Target, a MafI family immunity protein from Hyphomicrobiales (possibly one domain of it): MEIFENSEQAVDKLRATLAGKIPEKAIQESQYYSDHDEYALSLELLLWGAHNCDFIMDDEQNSILKYLRDVIEIESHIDTEFHYYFKLFI

Starting binder, a nanobody of 118 residues: QVQLVESGGGLVQPGGSLRLSCVASGFTSDFYIDNWFRQAPGKEREFVAGVFVHSGSTYYADSVKGRFTVSRDDAKNTVYLQMNSLKPEDTGVYYCKRRRRSEAESLWGQGTQVTVSS

A model of the two together, with the target as the first chain:
Amino acid sequence: MEIFENSEQAVDKLRATLAGKIPEKAIQESQYYSDHDEYALSLELLLWGAHNCDFIMDDEQNSILKYLRDVIEIESHIDTEFHYYFKLFI
Amino acid sequence: QVQLVESGGGLVQPGGSLRLSCVASGFTSDFYIDNWFRQAPGKEREFVAGVFVHSGSTYYADSVKGRFTVSRDDAKNTVYLQMNSLKPEDTGVYYCKRRRRSEAESLWGQGTQVTVSS
Repeated sequence: MEIFENSEQAVDKLRATLAGKIPEKAIQESQYYSDHDEYALSLELLLWGAHNCDFIMDDEQNSILKYLRDVIEIESHIDTEFHYYFKLFI
Repeated sequence: QVQLVESGGGLVQPGGSLRLSCVASGFTSDFYIDNWFRQAPGKEREFVAGVFVHSGSTYYADSVKGRFTVSRDDAKNTVYLQMNSLKPEDTGVYYCKRRRRSEAESLWGQGTQVTVSS
């Protein structure tokens, strides 16, 4: 499990793992919001892209999402349509 | 309170065209993703098209690429779906979903019926 210092680092890593695997427009829009310090919006655009192509997150990506759930107030910042991405492994 | 109203649905022959509109009531301009979904009888709701407010970039489901165009008119607070070369498979209720920055939940319209039939 990677250790992250903040939301920016975690979102940047998640985007890197999704590049080439989800729509490039979602990657580009996510990068725009990260460049403007809007990391919850940046994350949501990655989830939007993944959702719309039925992408299934791997173990590394789920570790990043677990961290982000702990540091971002999901109920306030992420569309309820994408909340299923934050379910934990047991 | 902001509500979304879809319009422009109807009955059309195969190969025909329709233009759907989704207008937001009230005063708001903080949308950042606008989407169209559809739901055919007995099926789950599916993504059709989307537009990113910041860039104006669009993305389409494979089943509608080249036939449908999503667009926005900021002055009218409206998102459109131009549907060309309609097929019977396009029959369903079309919903707009507009995501605001200020709220975690997206706004959904109540839907407009599109029927493509001989």

The site spans helices and loops. The target's Leu41, Leu45 and Trp48 offer a hydrophobic surface to the binder's CDR1 and CDR2 loops, and target Glu29 accepts hydrogen bonds from CDR2. The target's acidic Glu38, Glu44, Asp79 and Glu81 pair with basic side chains of CDR3. Numbering runs sequentially along each chain and follows no antibody scheme. All structures and outcomes here are computed, not measured. Each mutant is made from and compared with the current lead, initially the starting binder.

How would isoleucine 33 to methionine, in CDR1, change the binder's engagement with the target? It strengthens predicted engagement, and the mutant becomes the current lead. Binder Ile33 rests against target Leu45 and Trp48, whereas Met33 keeps only Trp48, and binder Glu105 loses its contact with target Thr80. The flexible, sulfur-containing side chain may fit the indole ring better, but the contacts alone do not explain the gain.

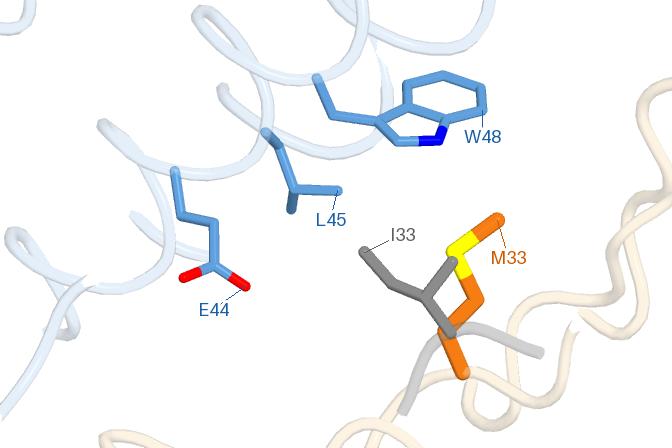
Isoleucine 33 to methionine beside target Glu44, Leu45 and Trp48, with the old side chain gray, the new one orange and target residues blue. Here and below, any dashes link polar atoms that lie close in one sampled model; the discussion ignores those that don't recur across predictions.

Is phenylalanine 52 to leucine, in CDR2, a gain-of-affinity substitution? No, predicted affinity falls sharply, and Phe52 stays. Its ring lies against target Glu29, Leu45 and Trp48, while the leucine mutant cannot be placed reliably on the target. Leucine is also hydrophobic, so the ring's size and flat shape probably matter.

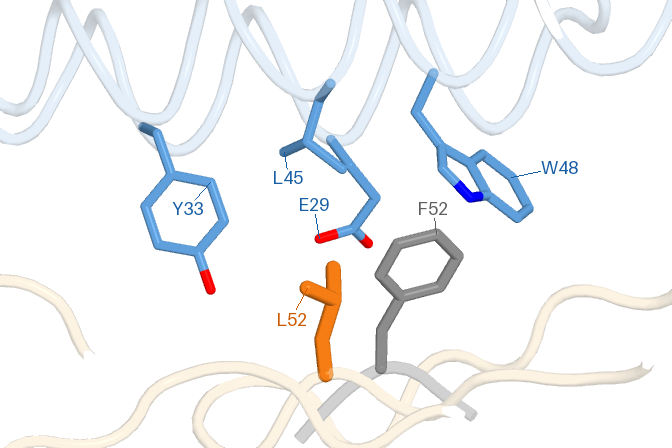
Phenylalanine 52 to leucine, with target Glu29, Tyr33, Leu45 and Trp48.

Does the tyrosine 59 to glycine mutant bind less well than the current lead? Yes, it is predicted to bind far less well and is dropped. In CDR2, binder Tyr59 spreads across target Pro23, Lys25, Trp48 and Asn52. Glycine has no side chain and only grazes Trp48, which likely leaves much of this patch uncovered.

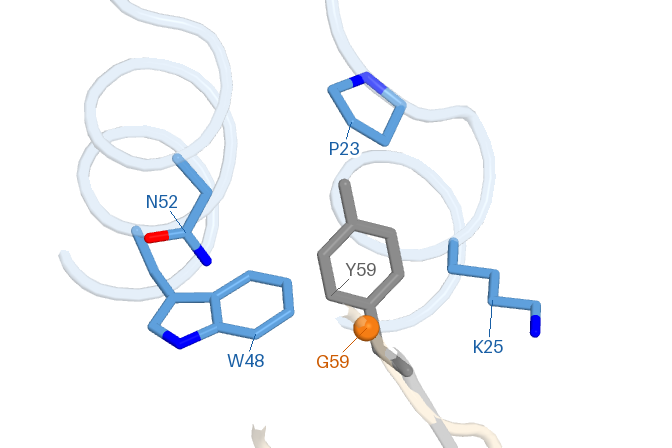
Tyrosine 59 to glycine, with target Pro23, Lys25, Trp48 and Asn52.

Is there any binding benefit from serine 55 to threonine together with serine 57 to lysine? None. This CDR2 pair is a large predicted liability and is not kept. Binder Ser55 hydrogen-bonds to target Glu29, and Ser57 sits at the fringe of target Lys25 and Glu29. The mutant has no dependable modelled position. A branched threonine could crowd the loop, or the new lysine could repel target Lys25, but neither edit is tested alone.

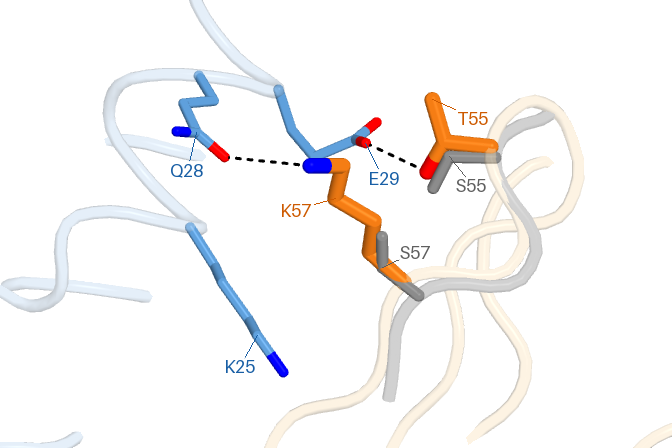
Serine 55 to threonine and serine 57 to lysine, with target Lys25, Gln28 and Glu29.

How would arginine 101 to lysine, in CDR3, change engagement? It greatly strengthens predicted engagement, and Lys101 joins Met33 in the current lead. Both arginine and lysine form a salt bridge with target Glu38 and lean on target Leu41. Elsewhere, binder Phe52 gains contact with target Lys25. Lysine's smaller charged group may fit more easily, though such similar contacts leave the size of the gain unexplained.

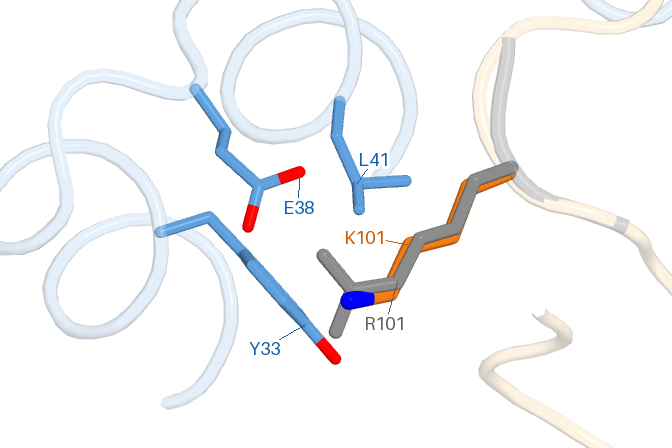
Arginine 101 to lysine, with target Tyr33, Glu38 and Leu41.

Is phenylalanine 52 to arginine a gain-of-affinity substitution? No, it greatly reduces computed affinity, and the current lead stands. Binder Phe52 now touches target Lys25, Glu29, Leu45 and Trp48, while arginine yields no trustworthy complex. It could in principle pair with Glu29, but its charge probably suits the hydrophobic neighbors poorly. Taken with the leucine result, this suggests a need for the aromatic ring.

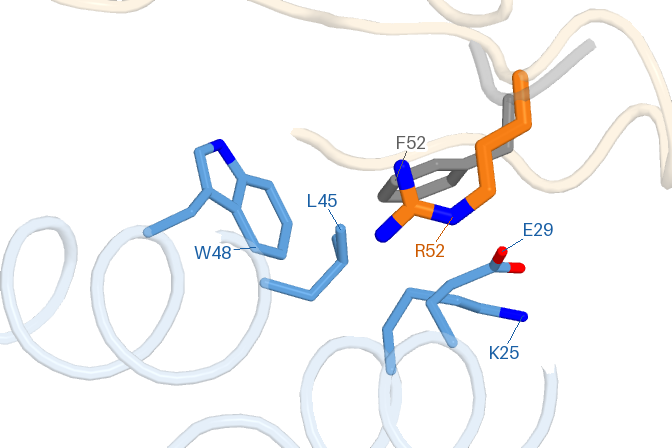
Phenylalanine 52 to arginine, overlaid on the earlier design's pose, with target Lys25, Glu29, Leu45 and Trp48.

Does the lysine 101 to tyrosine mutant bind less well than the current lead? Yes, its predicted binding is weaker, so Lys101 stays. Tyrosine preserves the contact with target Leu41 but, being neutral, gives up the salbridge to target Glu38. Several other contacts shift too, yet a preference for positive charge here is a reasonable inference.

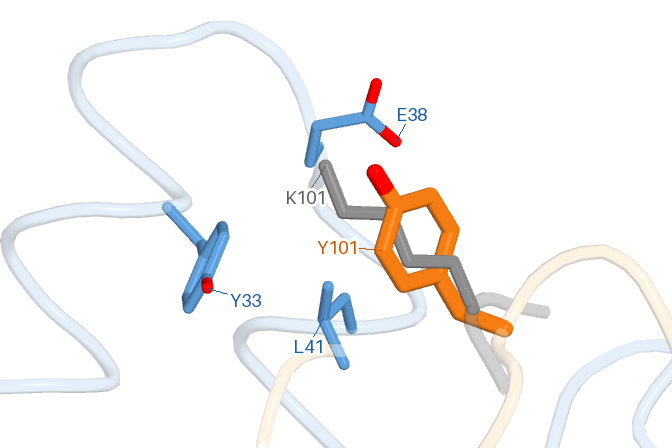
Lysine 101 to tyrosine, with target Tyr33, Glu38 and Leu41.

Is there any binding benefit from glutamate 103 to tyrosine with glutamate 105 to glutamine? Yes, a predicted benefit, and both CDR3 edits are carried forward. Binder Glu103 only skims target residues Ser76 to Asp79, whereas Tyr103 makes a backbone-to-backbone hydrogen bond with target His77. Binder position 105 hardly meets target Thr80 before or after. Binder Arg99 gains a salt bridge with target Glu81, while Phe52 and His54 in CDR2 lose some packing. Removing negative charge near an acidic surface may help, but neither edit can take the credit alone.

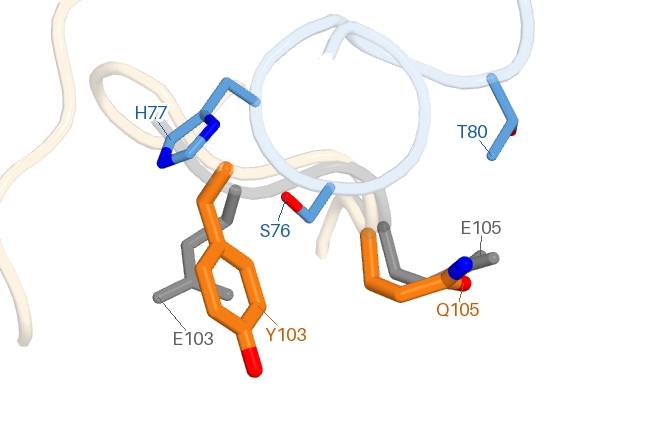
Glutamate 103 to tyrosine and glutamate 105 to glutamine, with target Ser76, His77 and Thr80.

How would tyrosine 32 to serine, in the binder's CDR1, change engagement? It severely weakens modelled engagement, and the edit is discarded. Binder Tyr32 nestles against target Leu41, Glu44 and Leu45 and hydrogen-bonds to Glu44. Serine merely brushes target Tyr33. It still has a hydroxyl, but apparently lacks the reach for the glutamate and the bulk to cover the leucines.

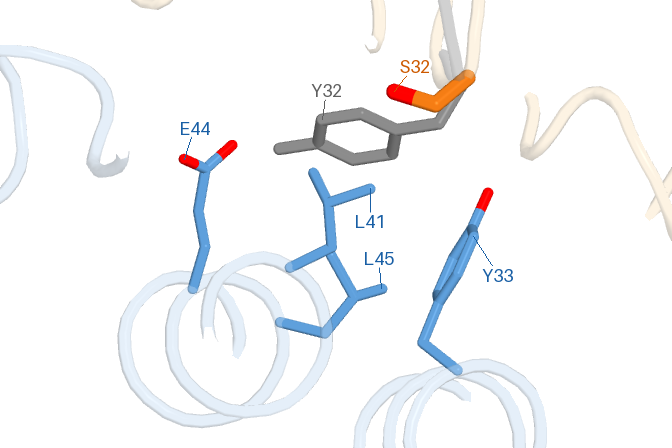
Tyrosine 32 to serine, with target Tyr33, Leu41, Glu44 and Leu45.

Do phenylalanine 52 to leucine and lysine 101 to asparagine together bring a gain in affinity? No, predicted affinity drops steeply, and neither is kept. In the current lead, Phe52 contacts target Glu29, Leu45 and Trp48, and Lys101 lies along target Leu41. The mutant's placement is too uncertain to read contacts from. Leucine 52 is already very damaging by itself and could account for the result, leaving the asparagine's share unknown.

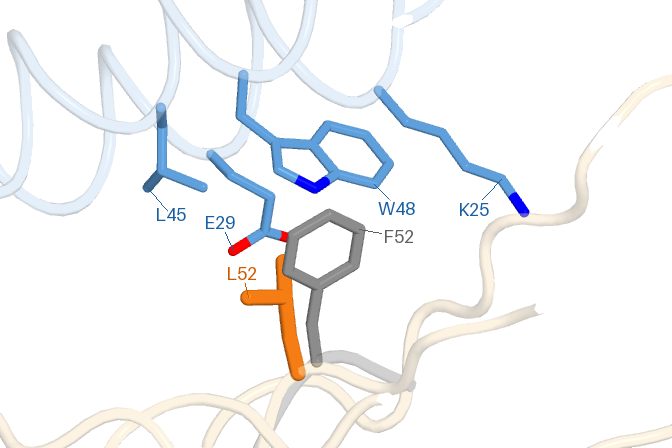
Phenylalanine 52 to leucine, with target Lys25, Glu29, Leu45 and Trp48.

Does the threonine 58 to glutamate mutant bind less well than the current lead? No, it is expected to bind about as well, and the current lead keeps Thr58. This CDR2 residue has a backbone hydrogen bond to target Lys25, which fades to a marginal contact with glutamate. No salt bridge appears, a reminder that nearby opposite charges need not pair.

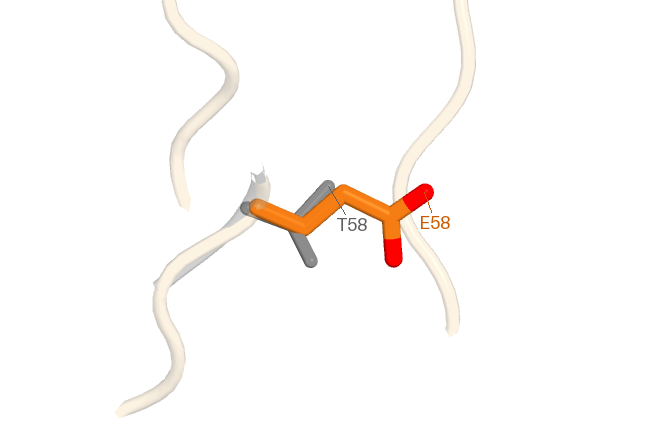
Threonine 58 to glutamate, with no target residue close enough to be drawn.

Is there any binding benefit from methionine 33 to glutamine plus threonine 58 to tryptophan? None. The pair is a major predicted liability and is set aside. Binder Gln33 still meets target Trp48, as methionine does, while Trp58 loses the backbone hydrogen bond to target Lys25. The glutamate mutant loses that bond without harm, so the cause probably lies elsewhere. A polar amide against target Trp48 and excess bulk at binder position 58 are both candidates.

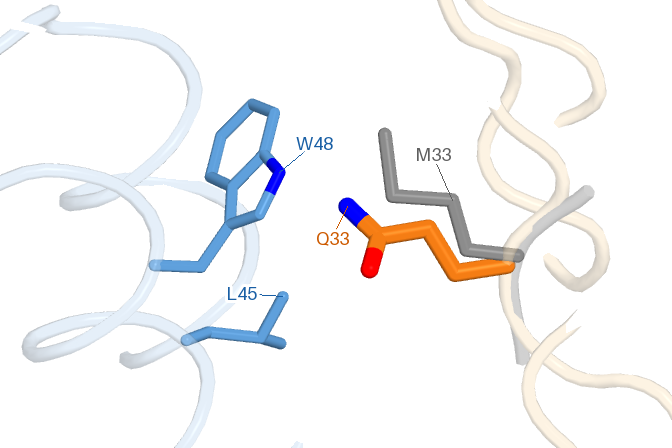
Methionine 33 to glutamine, with target Leu45 and Trp48.

How would histidine 54 to tyrosine, combined with serine 102 to methionine, change engagement? Predicted engagement becomes much weaker, and the current lead is unchanged. In CDR2, His54 hydrogen-bonds to target Glu29 and rests on target Tyr32. Tyr54 touches target Tyr32 and Tyr33 but lacks that bond. In CDR3, Met102 presses against target His77, which Ser102 scarcely reaches. The lost hydrogen bond is a plausible cause, although the two edits cannot be separated.

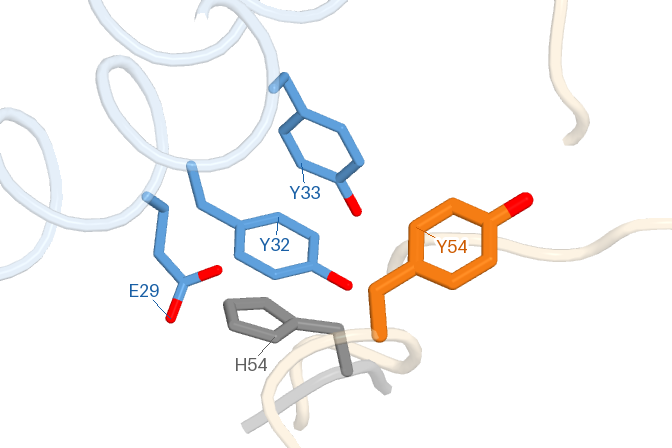
Histidine 54 to tyrosine, with target Glu29, Tyr32 and Tyr33.

Is serine 55 to asparagine a gain-of-affinity substitution? Yes, predicted affinity improves, and this mutant becomes the current lead. Binder Ser55's hydrogen bond to target Glu29 disappears, and Asn55 only lightly touches target Lys25 and Glu29. Elsewhere, binder Tyr32, Phe47 and Phe52 gain packing against target Tyr33, Trp48 and Lys25 respectively, while losses include the salt bridge from binder Arg99 to target Glu81. The local contacts do not explain the benefit, which may come from how the loop settles.

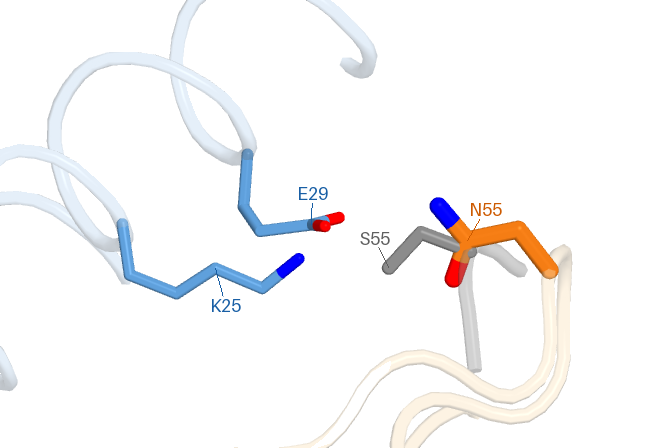
Serine 55 to asparagine, with target Lys25 and Glu29.

Does the mutant with histidine 54 to tryptophan and lysine 97 to histidine bind less well than the current lead? Yes, computed binding is weaker, and both edits are dropped. Binder Trp54 retains the hydrogen bond to target Glu29 and the contact with target Tyr32, but loses packing against Glu29 and Tyr33. In CDR3, Lys97 forms salt bridges with target Asp79 and Glu81, whereas the shorter, mostly neutral histidine just grazes Asp79. Losing those charge pairs may contribute, but neither edit is isolated.

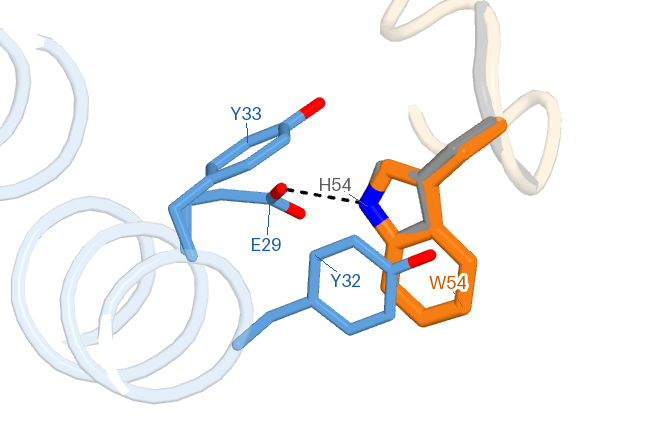
Histidine 54 to tryptophan, with target Glu29, Tyr32 and Tyr33.

Is there any binding benefit from serine 102 to glycine? The prediction shows little benefit or harm, so Ser102 stays. In the current lead it sits against target His77. Glycine makes only glancing contact with target Ser76 and His77, and binder Tyr103 loses its backbone hydrogen bond to His77. These contacts therefore seem to contribute little.

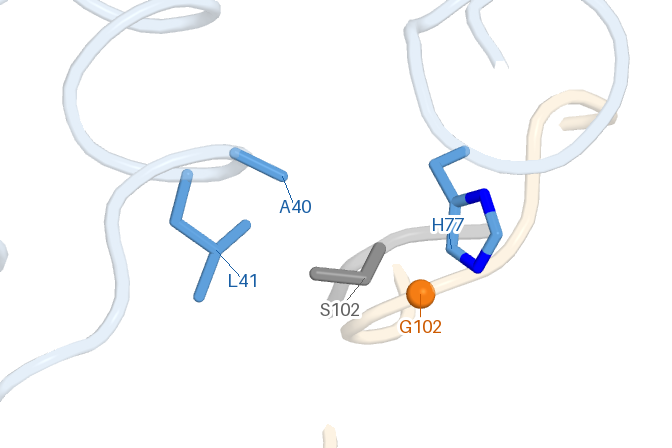
Serine 102 to glycine, with target Ala40, Leu41 and His77.

The best design overall carries isoleucine 33 to methionine, serine 55 to asparagine, arginine 101 to lysine, glutamate 103 to tyrosine and glutamate 105 to glutamine. It is predicted to bind far better than the starting binder, and its interface is modelled with confidence.

Its sequence: QVQLVESGGGLVQPGGSLRLSCVASGFTSDFYMDNWFRQAPGKEREFVAGVFVHNGSTYYADSVKGRFTVSRDDAKNTVYLQMNSLKPEDTGVYYCKRRRKSYAQSLWGQGTQVTVSS

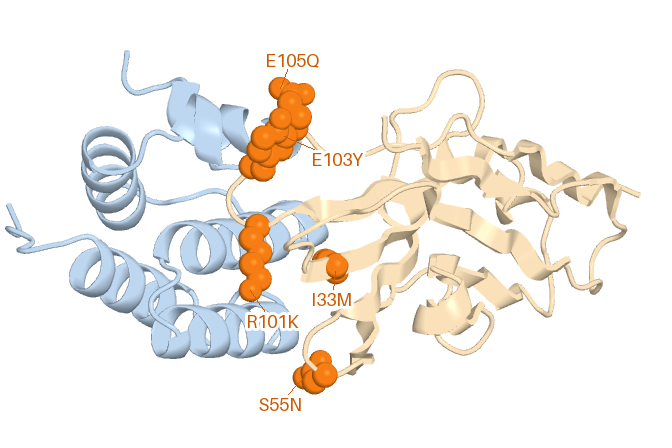
The whole final complex, with the target pale blue, the binder pale orange and side chains that differ from the start as orange spheres.

For this target, the predictions favor aromatic side chains over the hydrophobic surface: binder Tyr32 on target Leu41 and Leu45 with a hydrogen bond to Glu44, and binder Phe52 and Tyr59 around target Trp48. They also prefer methionine to isoleucine at binder position 33 and asparagine to serine at 55. Toward the acidic residues they favor positive charge in CDR3, most clearly Lys101 facing target Glu38. Binder Lys97 and Arg99 supply further salt bridges and His54 bonds to target Glu29, though none of these is tested alone. Neutral residues at 103 and 105 are favored as a pair, while glutamate at 58 and glycine at 102 are tolerated. The predictions argue against shrinking the aromatics at 32, 52 and 59, placing arginine at 52, or giving up the positive charge at 101.